# Substitutions in a minibinder against a Paracoccus TUDOR domain protein

An arginine in a loop near the target's N terminus meets a helix of the starting binder, pairing its charge with an aspartate while a leucine rests against it. The target is the hypervirulence associated protein TUDOR domain-containing protein of Paracoccus denitrificans, and the design is a 76-residue minibinder.

Target sequence: MARRFKVGDHVRWNSEAGRVSGTIIAVHASDFDYKGHTHRATADDPQYEIKSDKTDHIAAHKGSALDLA

Starting binder sequence: SNNRLVVYIRPAPGATDADVRRARDAIARAMGPDFDVRARLRRRRGTTYLYIYARRRTPPVPDDDDRFLDAVARLR

Folding the sequences together gives this model.
């Protein structure tokens, strides 16, 4: 089952620092460049920019890496 | 809660205002008359994207986000 998210959803995922949470601030439905890397995205498999709850960091992840929190 | 469905996609190279209007119109036809649909070019972190949003004028129903992303997929 493909998990879909939208701007404003609160989500949780695994990072190198442990399990973290944040809020989706952007949805990409095509490839995009972020922090020096190309992130693959399509409308069927989008990527999400997420603002961390505890820091000013923004992460980019596919929906498969995220759980609704 | 947010009633707006939004997405960034990369525009075709050399995209014009007419291309943006065509994309907006295609999404509006797919979503139906209950939606307000808008599209524009937006610059974000040095890159220009086509930014599309759709908002149902009534409370959202369960399959709106799937219909929206399916319509975006058909823009290619």
């Amino acid at each position: 089952m493909a998990r879909r998210f939208k701007v404003g959803d609160h989500v949780r995922w695994n990072s190198e620092a442990g399990r973290v949470s944040g809020t989706i601030i952007a949805v990409h439905a095509s490839d995009f460049d972020y922090k020096g890397h190309t992130h693959r995205a399509t409308a069927d498999d989008p990527q999400y920019e997420i603002k961390s709850d505890k820091t000013d960091h923004i992460a980019a992840h596919k929906g498969s890496a995220l759980d609704l929190a | 809660s947010n009633n707006r469905l939004v997405v960034y996609i990369r525009p075709a190279p050399g995209a014009t205002d007419a291309d943006v209007r065509r994309a907006r119109d295609a999404i509006a036809r797919a979503m139906g008359p209950d939606f307000d649909v808008r599209a524009r070019l937006r610059r974000r972190r040095g890159t220009t994207y086509l930014y599309i949003y759709a908002r149902r004028r009534t409370p959202p129903v369960p399959d709106d986000d799937d219909r929206f992303l399916d319509a975006v997929a058909r823009l290619r």

That arginine is Arg4. Elsewhere, the binder's first strand runs beside a target strand, with binder Tyr8 forming backbone hydrogen bonds to target Val27 and Ala29. Every structure and binding effect here is computed rather than measured. Each mutant is made from, and compared with, the incumbent, meaning the best design so far.

## Tyr49→Gln

What happens when Tyr49, on the binder's third strand, becomes glutamine?

Predicted affinity stays about the same, and the starting design remains the incumbent. Tyrosine lies against target His28 and Phe32, whereas glutamine only grazes His28, so this aromatic packing appears to contribute little.

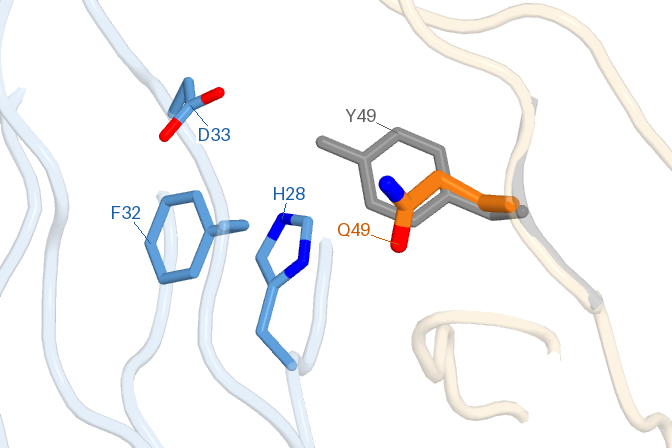
Tyr49→Gln, with the old side chain in gray, the new one in orange and target His28, Phe32 and Asp33 in blue. Dashes in these pictures mark polar contacts in a single prediction; the text follows the consensus of the predictions, so the two can differ.

## Leu5→Asp

How does Leu5→Asp, in the binder's first strand, affect the design?

Predicted affinity is far lower, and leucine stays. It rests against target Lys6, while the mutant cannot be placed on the target with confidence. Although aspartate could in principle pair with lysine, it offers little nonpolar surface and suits strands poorly, which may explain the loss.

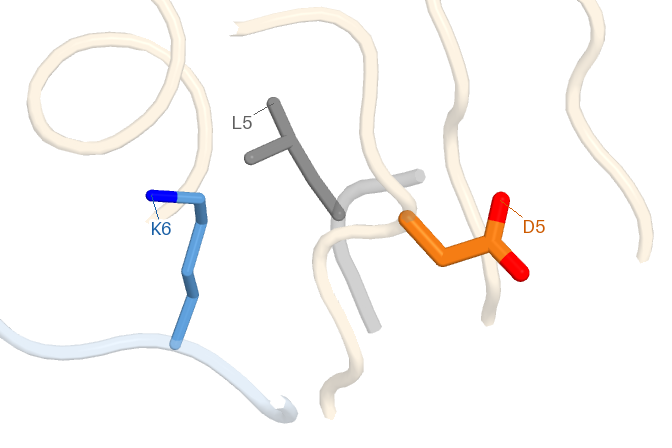
Leu5→Asp beside target Lys6, with the mutant laid onto the earlier design's pose.

## Val6→Tyr and Arg45→Glu

What comes of combining Val6→Tyr in the binder's first strand with Arg45→Glu in a loop?

This mutant is a better predicted binder and becomes the incumbent. Tyrosine contacts target Val7, as valine does. Position 45 trades packing against target Tyr34 and a salt bridge with Glu49 for a hydrogen bond to the backbone of target Lys35.

Binder Thr47 and Tyr49 also gain hydrogen bonds to target Asp33, while Tyr49 leaves target His28. The new polar contacts may outweigh those lost, but this mutant cannot assign credit to either substitution.

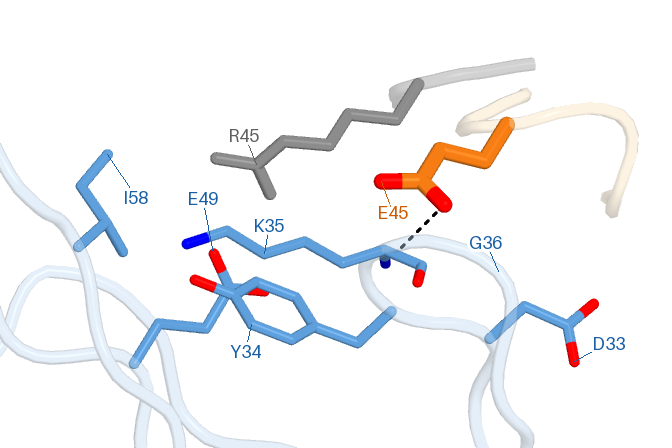
Arg45→Glu among target residues including Asp33, Tyr34, Lys35 and Glu49.

## Asp65→Tyr

What does Asp65→Tyr do in the binder's second helix?

Predicted affinity increases, and the substitution is carried forward. Aspartate only brushes target Arg4 and Lys6; tyrosine packs against Arg4, Phe5 and Lys6 and hydrogen-bonds to the Phe5 backbone. Covering this loop seems to more than repay the lost contact between binder Leu5 and target Lys6.

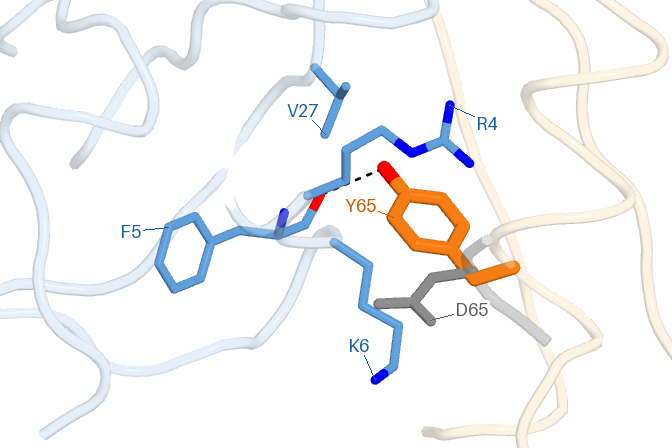
Asp65→Tyr with target Arg4, Phe5, Lys6 and Val27.

## Leu69→Val

How does the design respond to Leu69→Val, one turn along that helix?

It is expected to be a much weaker binder, so the incumbent stands. Leucine leans on target Arg4, but with valine no reliable binding arrangement emerges. The shorter, β-branched side chain may fit this spot poorly and is generally less suited to a helix.

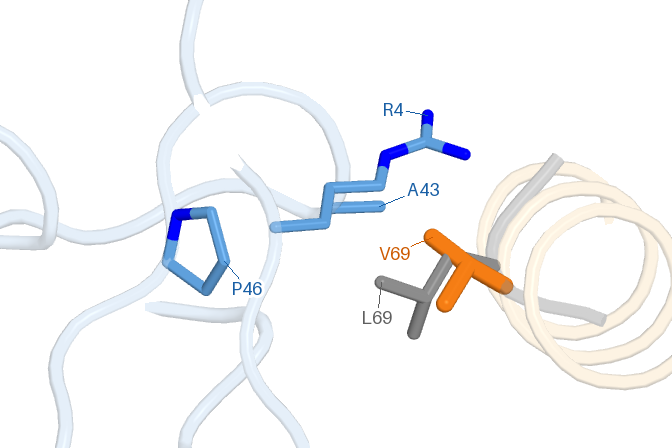
Leu69→Val with target Arg4, Ala43 and Pro46.

## Leu69→Ile

What if binder Leu69 becomes its isomer, isoleucine?

Predicted affinity decreases sharply, and leucine is retained. Isoleucine still touches target Arg4 and adds Ala43, and binder Asp70 no longer sits near the like charge of target Asp44. These contacts do not explain the loss; side-chain shape may matter.

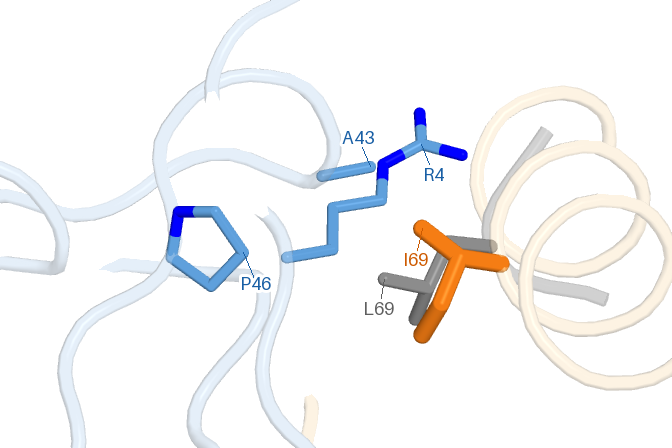
Leu69→Ile with target Arg4, Ala43 and Pro46.

## Arg76→Asp

What follows from Arg76→Asp, a charge reversal at the binder's C terminus?

The result is a far poorer predicted binder, which is set aside. Arginine has no consistent target contact, while aspartate just reaches target His37 with the binder docked differently. The altered charge might favor another orientation, but local contacts offer no clear cause.

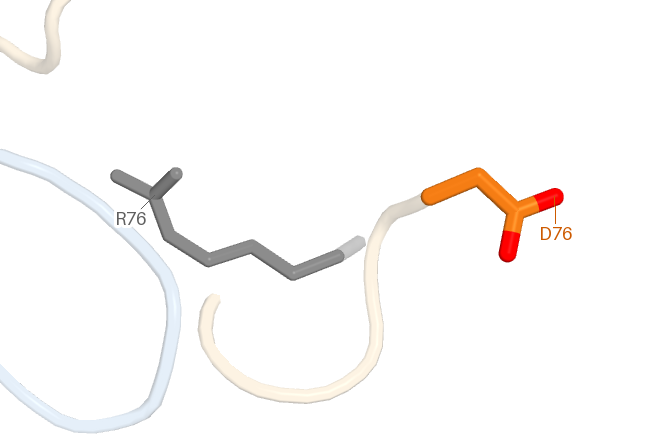
Arg76→Asp, with the old binder laid onto the new pose and no target residue near enough to draw.

## Leu69→Phe

How does an aromatic ring fare in the binder's second helix, with Leu69→Phe?

Predicted affinity is much lower, leaving the incumbent in place. Phenylalanine keeps the contact with target Arg4 and also reaches Val27. Since valine, isoleucine and phenylalanine all fare badly, the position seems to need leucine's particular shape as well as its hydrophobicity.

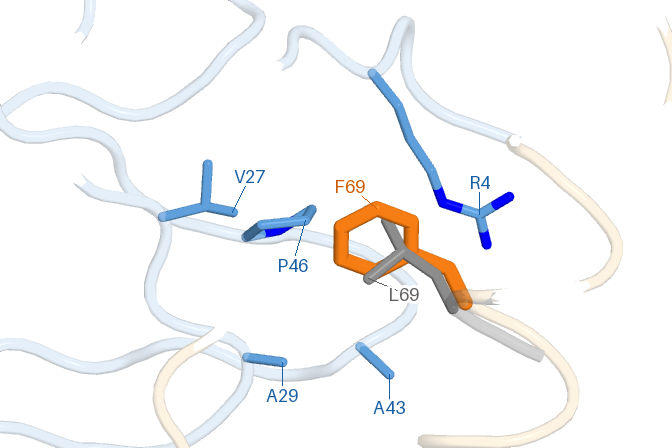
Leu69→Phe with target Arg4, Val27, Ala29, Ala43 and Pro46.

## Tyr8→Phe and Asp66→Gln

What is the effect of Tyr8→Phe in the binder's first strand together with Asp66→Gln in its second helix?

Predicted affinity decreases, and neither is kept. Phenylalanine preserves the packing against target Ala26 and His28 and the backbone bonds to Val27 and Ala29. Glutamine replaces a salt bridge to target Arg4 with a hydrogen bond. The lost charge pairing is the likelier cause, though it is not tested alone.

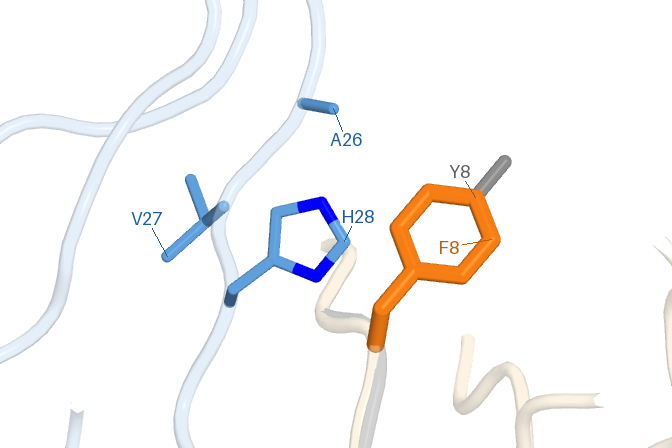
Tyr8→Phe with target Ala26, Val27 and His28.

## Tyr49→Ser

Does shrinking binder Tyr49 to serine make a difference?

Predicted affinity is essentially unchanged, and tyrosine stays. Serine gives up the packing against target His28 and Phe32 and the hydrogen bond to the Asp33 backbone, and binder Arg10 loses a salt bridge to target Asp33. As with glutamine, the ring appears dispensable.

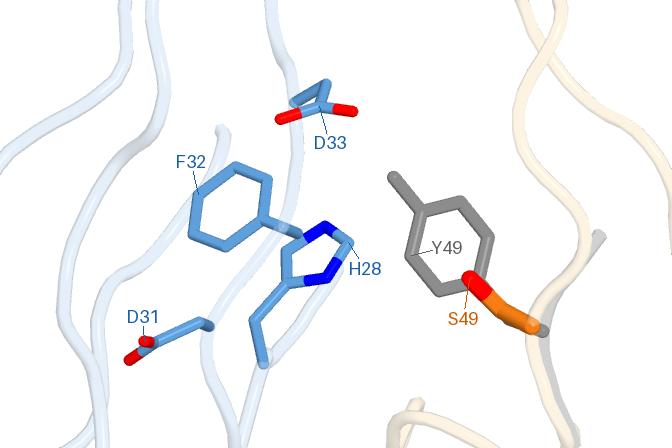
Tyr49→Ser with target His28, Asp31, Phe32 and Asp33.

## Ser1→Ala and Leu69→Phe

What happens when Ser1→Ala, at the binder's N terminus, accompanies Leu69→Phe?

A much weaker binder is expected, and the pair is dropped. Alanine loses serine's faint contact with target Lys6. The binder shifts, leaving Phe69 without a steady partner and breaking the links from binder Arg10 to target Asp31 and from binder Asp70 to target Arg4. Given its effect alone, Leu69→Phe probably suffices to explain this.

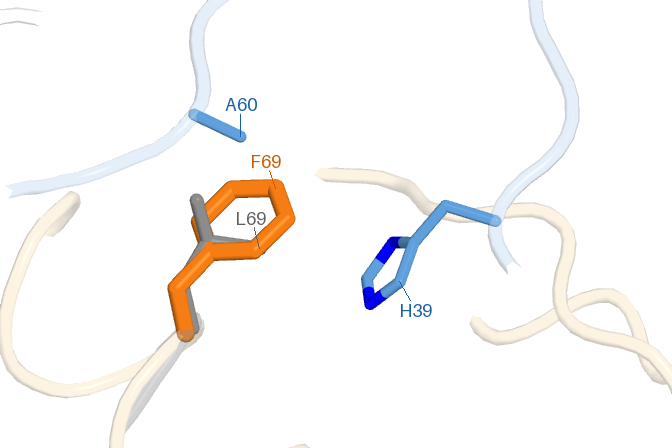
Leu69→Phe with target His39 and Ala60, the old binder laid onto the new pose.

## Arg10→Lys and Val72→Met

How do Arg10→Lys in a binder loop and Val72→Met in the second helix act together?

They make a far poorer predicted binder, with no dependable placement, and are not retained. In the incumbent, Arg10 hydrogen-bonds with target Ser30 and Asp31 and forms a salt bridge with Asp33, while Val72 skims target Ala29. Lysine may not reproduce that network, or methionine may crowd the interface; the effects cannot be separated.

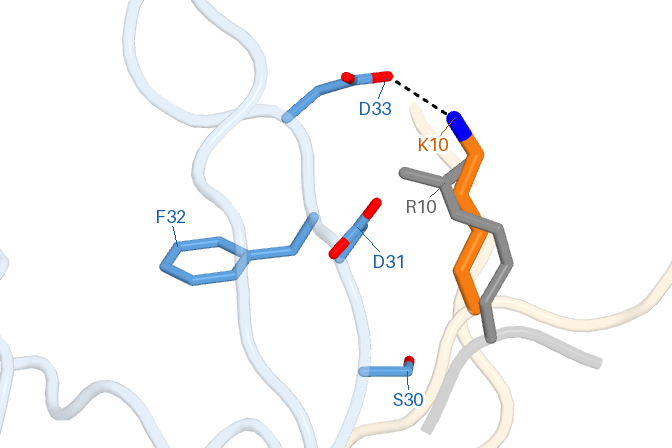
Arg10→Lys with target Ser30, Asp31, Phe32 and Asp33.

## Tyr6→Val

What if Tyr6→Val restores the binder's original residue?

Predicted affinity holds about level, and the incumbent keeps tyrosine. Either side chain lies against target Val7. This suggests that the earlier paired gain owes more to Arg45→Glu, although position 65 has changed since then.

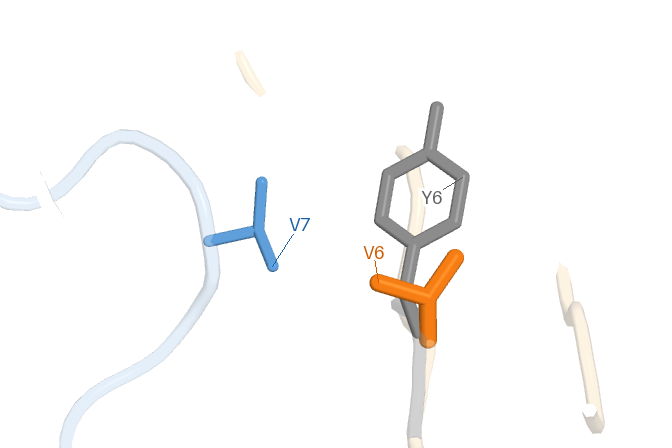
Tyr6→Val beside target Val7.

## Tyr8→Phe and Arg76→Pro

What results from pairing Tyr8→Phe with Arg76→Pro at the binder's end?

The mutant is a comparable predicted binder and is not adopted. Phenylalanine keeps tyrosine's contacts along target Ala26 to Ala29, and neither residue at binder position 76 engages the target steadily. The tyrosine hydroxyl looks unnecessary, which adds to the suspicion that Asp66→Gln causes the earlier loss.

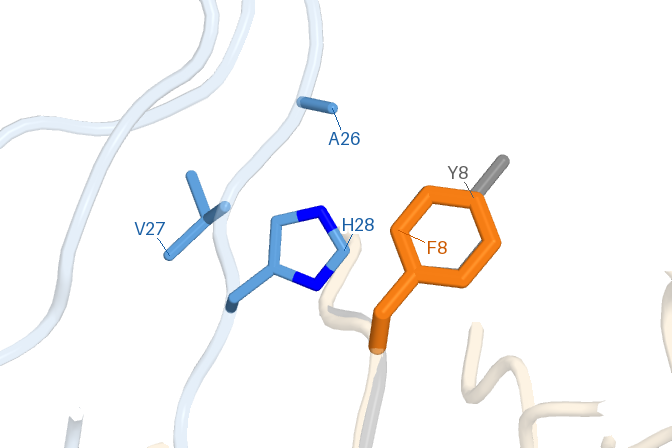
Tyr8→Phe beside target Ala26, Val27 and His28.

## Tyr65→Val

How does Tyr65→Val play out in the binder's second helix?

Predicted affinity is higher, making this mutant the incumbent. Valine still packs against target Arg4, Phe5 and Lys6, though the hydrogen bond to Phe5 disappears, and binder Leu5 regains target Lys6. A compact nonpolar side chain may cover the loop while leaving room for that leucine.

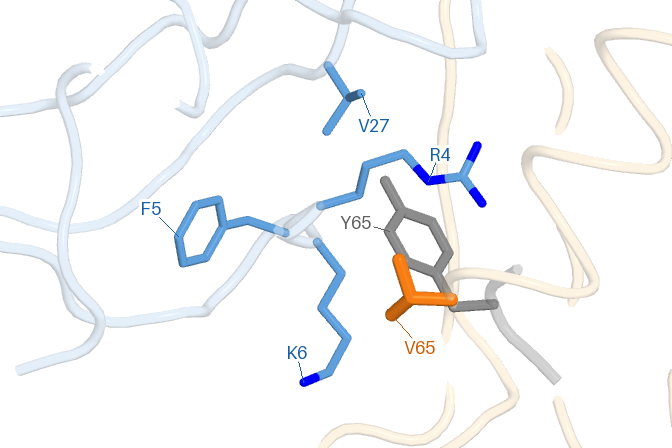
Tyr65→Val with target Arg4, Phe5, Lys6 and Val27.

## Asp66→Glu

What does lengthening binder Asp66 to glutamate do?

Predicted affinity decreases steeply, so aspartate stays. It holds target Arg4 through packing, a backbone hydrogen bond and a salt bridge, whereas the mutant has no convincing docked position. Because the charge is the same, reach and geometry probably matter here.

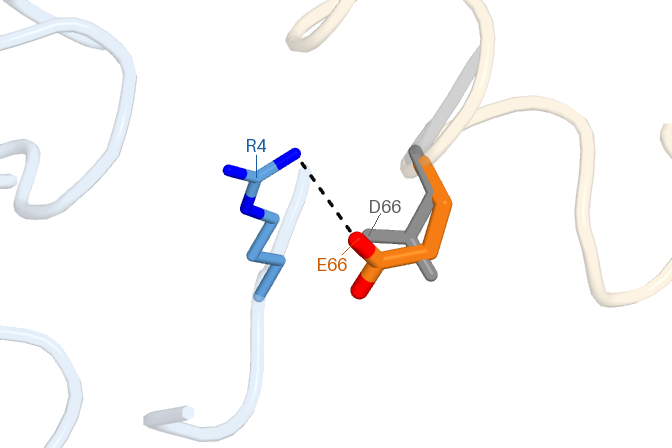
Asp66→Glu beside target Arg4.

## Asp66→Trp

And if binder Asp66 becomes tryptophan?

This mutant is expected to be a far weaker binder and is discarded. Its placement is uncertain, but a bulky neutral ring cannot supply the salt bridge to target Arg4. Together with glutamine and glutamate, it suggests a need for both negative charge and short length.

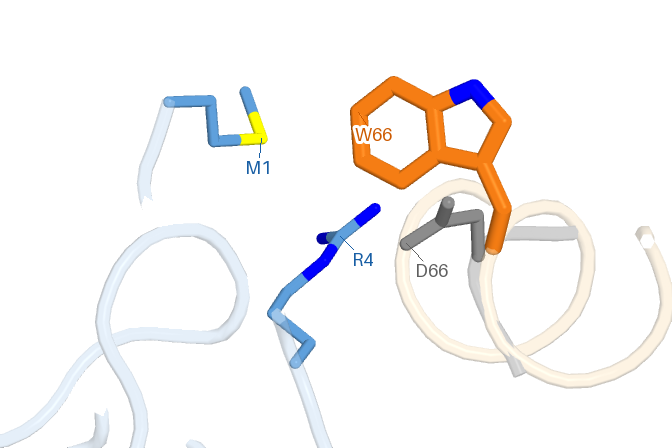
Asp66→Trp with target Met1 and Arg4, the mutant laid onto the earlier design's pose.

## Asp70→Trp

What is the consequence of Asp70→Trp, a turn further along the binder helix?

Predicted affinity is far lower, and the incumbent is unchanged. Aspartate forms a salt bridge with target Arg4 while lying near the like charge of target Asp44; tryptophan yields no trustworthy complex. Losing the bridge or adding bulk presumably outweighs any relief from repulsion.

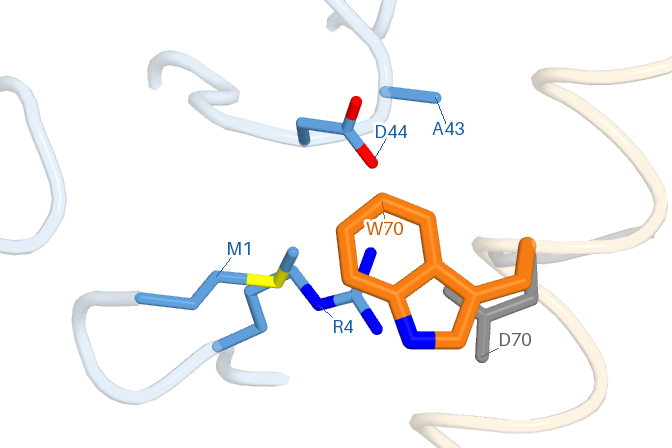
Asp70→Trp with target Met1, Arg4, Ala43 and Asp44, the mutant laid onto the earlier design's pose.

## Tyr6→His

How does the binder's first strand respond to Tyr6→His?

There is little change in predicted affinity, and tyrosine remains. Histidine contacts target Val7 just as tyrosine and valine do, suggesting a tolerant position. Binder Glu45 picks up a hydrogen bond to the backbone of target Lys35, without evident benefit.

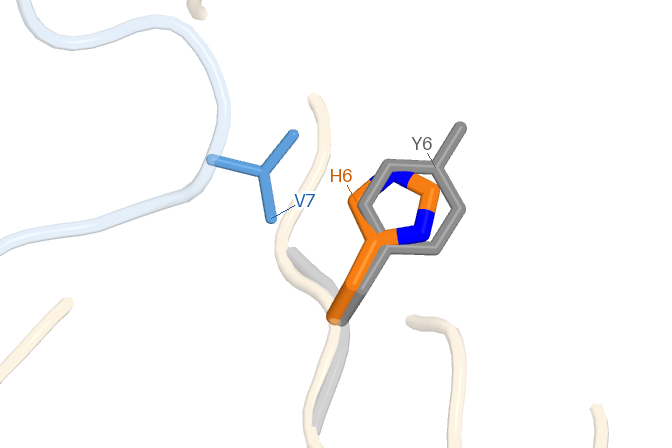
Tyr6→His beside target Val7.

## Val6→Tyr, Arg45→Glu and Asp65→Val together

The best design overall carries these three substitutions and is a far better predicted binder than the start, with a confidently modelled interface.

Final binder sequence: SNNRLYVYIRPAPGATDADVRRARDAIARAMGPDFDVRARLRRREGTTYLYIYARRRTPPVPDDVDRFLDAVARLR

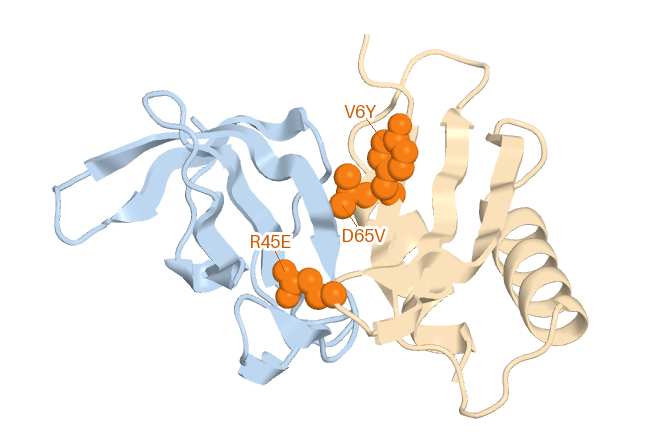
The whole final complex, with the target in pale blue, the binder in pale orange and side chains that differ from the start as orange spheres.

What does this target want from a binder?

The predictions favor a helix fitted closely around target Arg4: aspartates at binder positions 66 and 70 for salt bridges, leucine at 69 for packing, and a compact nonpolar residue at 65 against target Arg4, Phe5 and Lys6. The favored design also pairs its first strand with target Val27 and Ala29, with leucine at binder position 5 against target Lys6 and an aromatic ring at 8. Binder Arg10 and Glu45 look worth keeping, though the evidence comes from paired substitutions. Positions 6 and 49 accept every residue tried.

The predictions disfavor aspartate at binder position 5 or 76, β-branched or aromatic residues at 69, longer or neutral side chains at 66, and tryptophan at 70. At positions 66 and 69, even the most conservative substitutions greatly lower predicted affinity.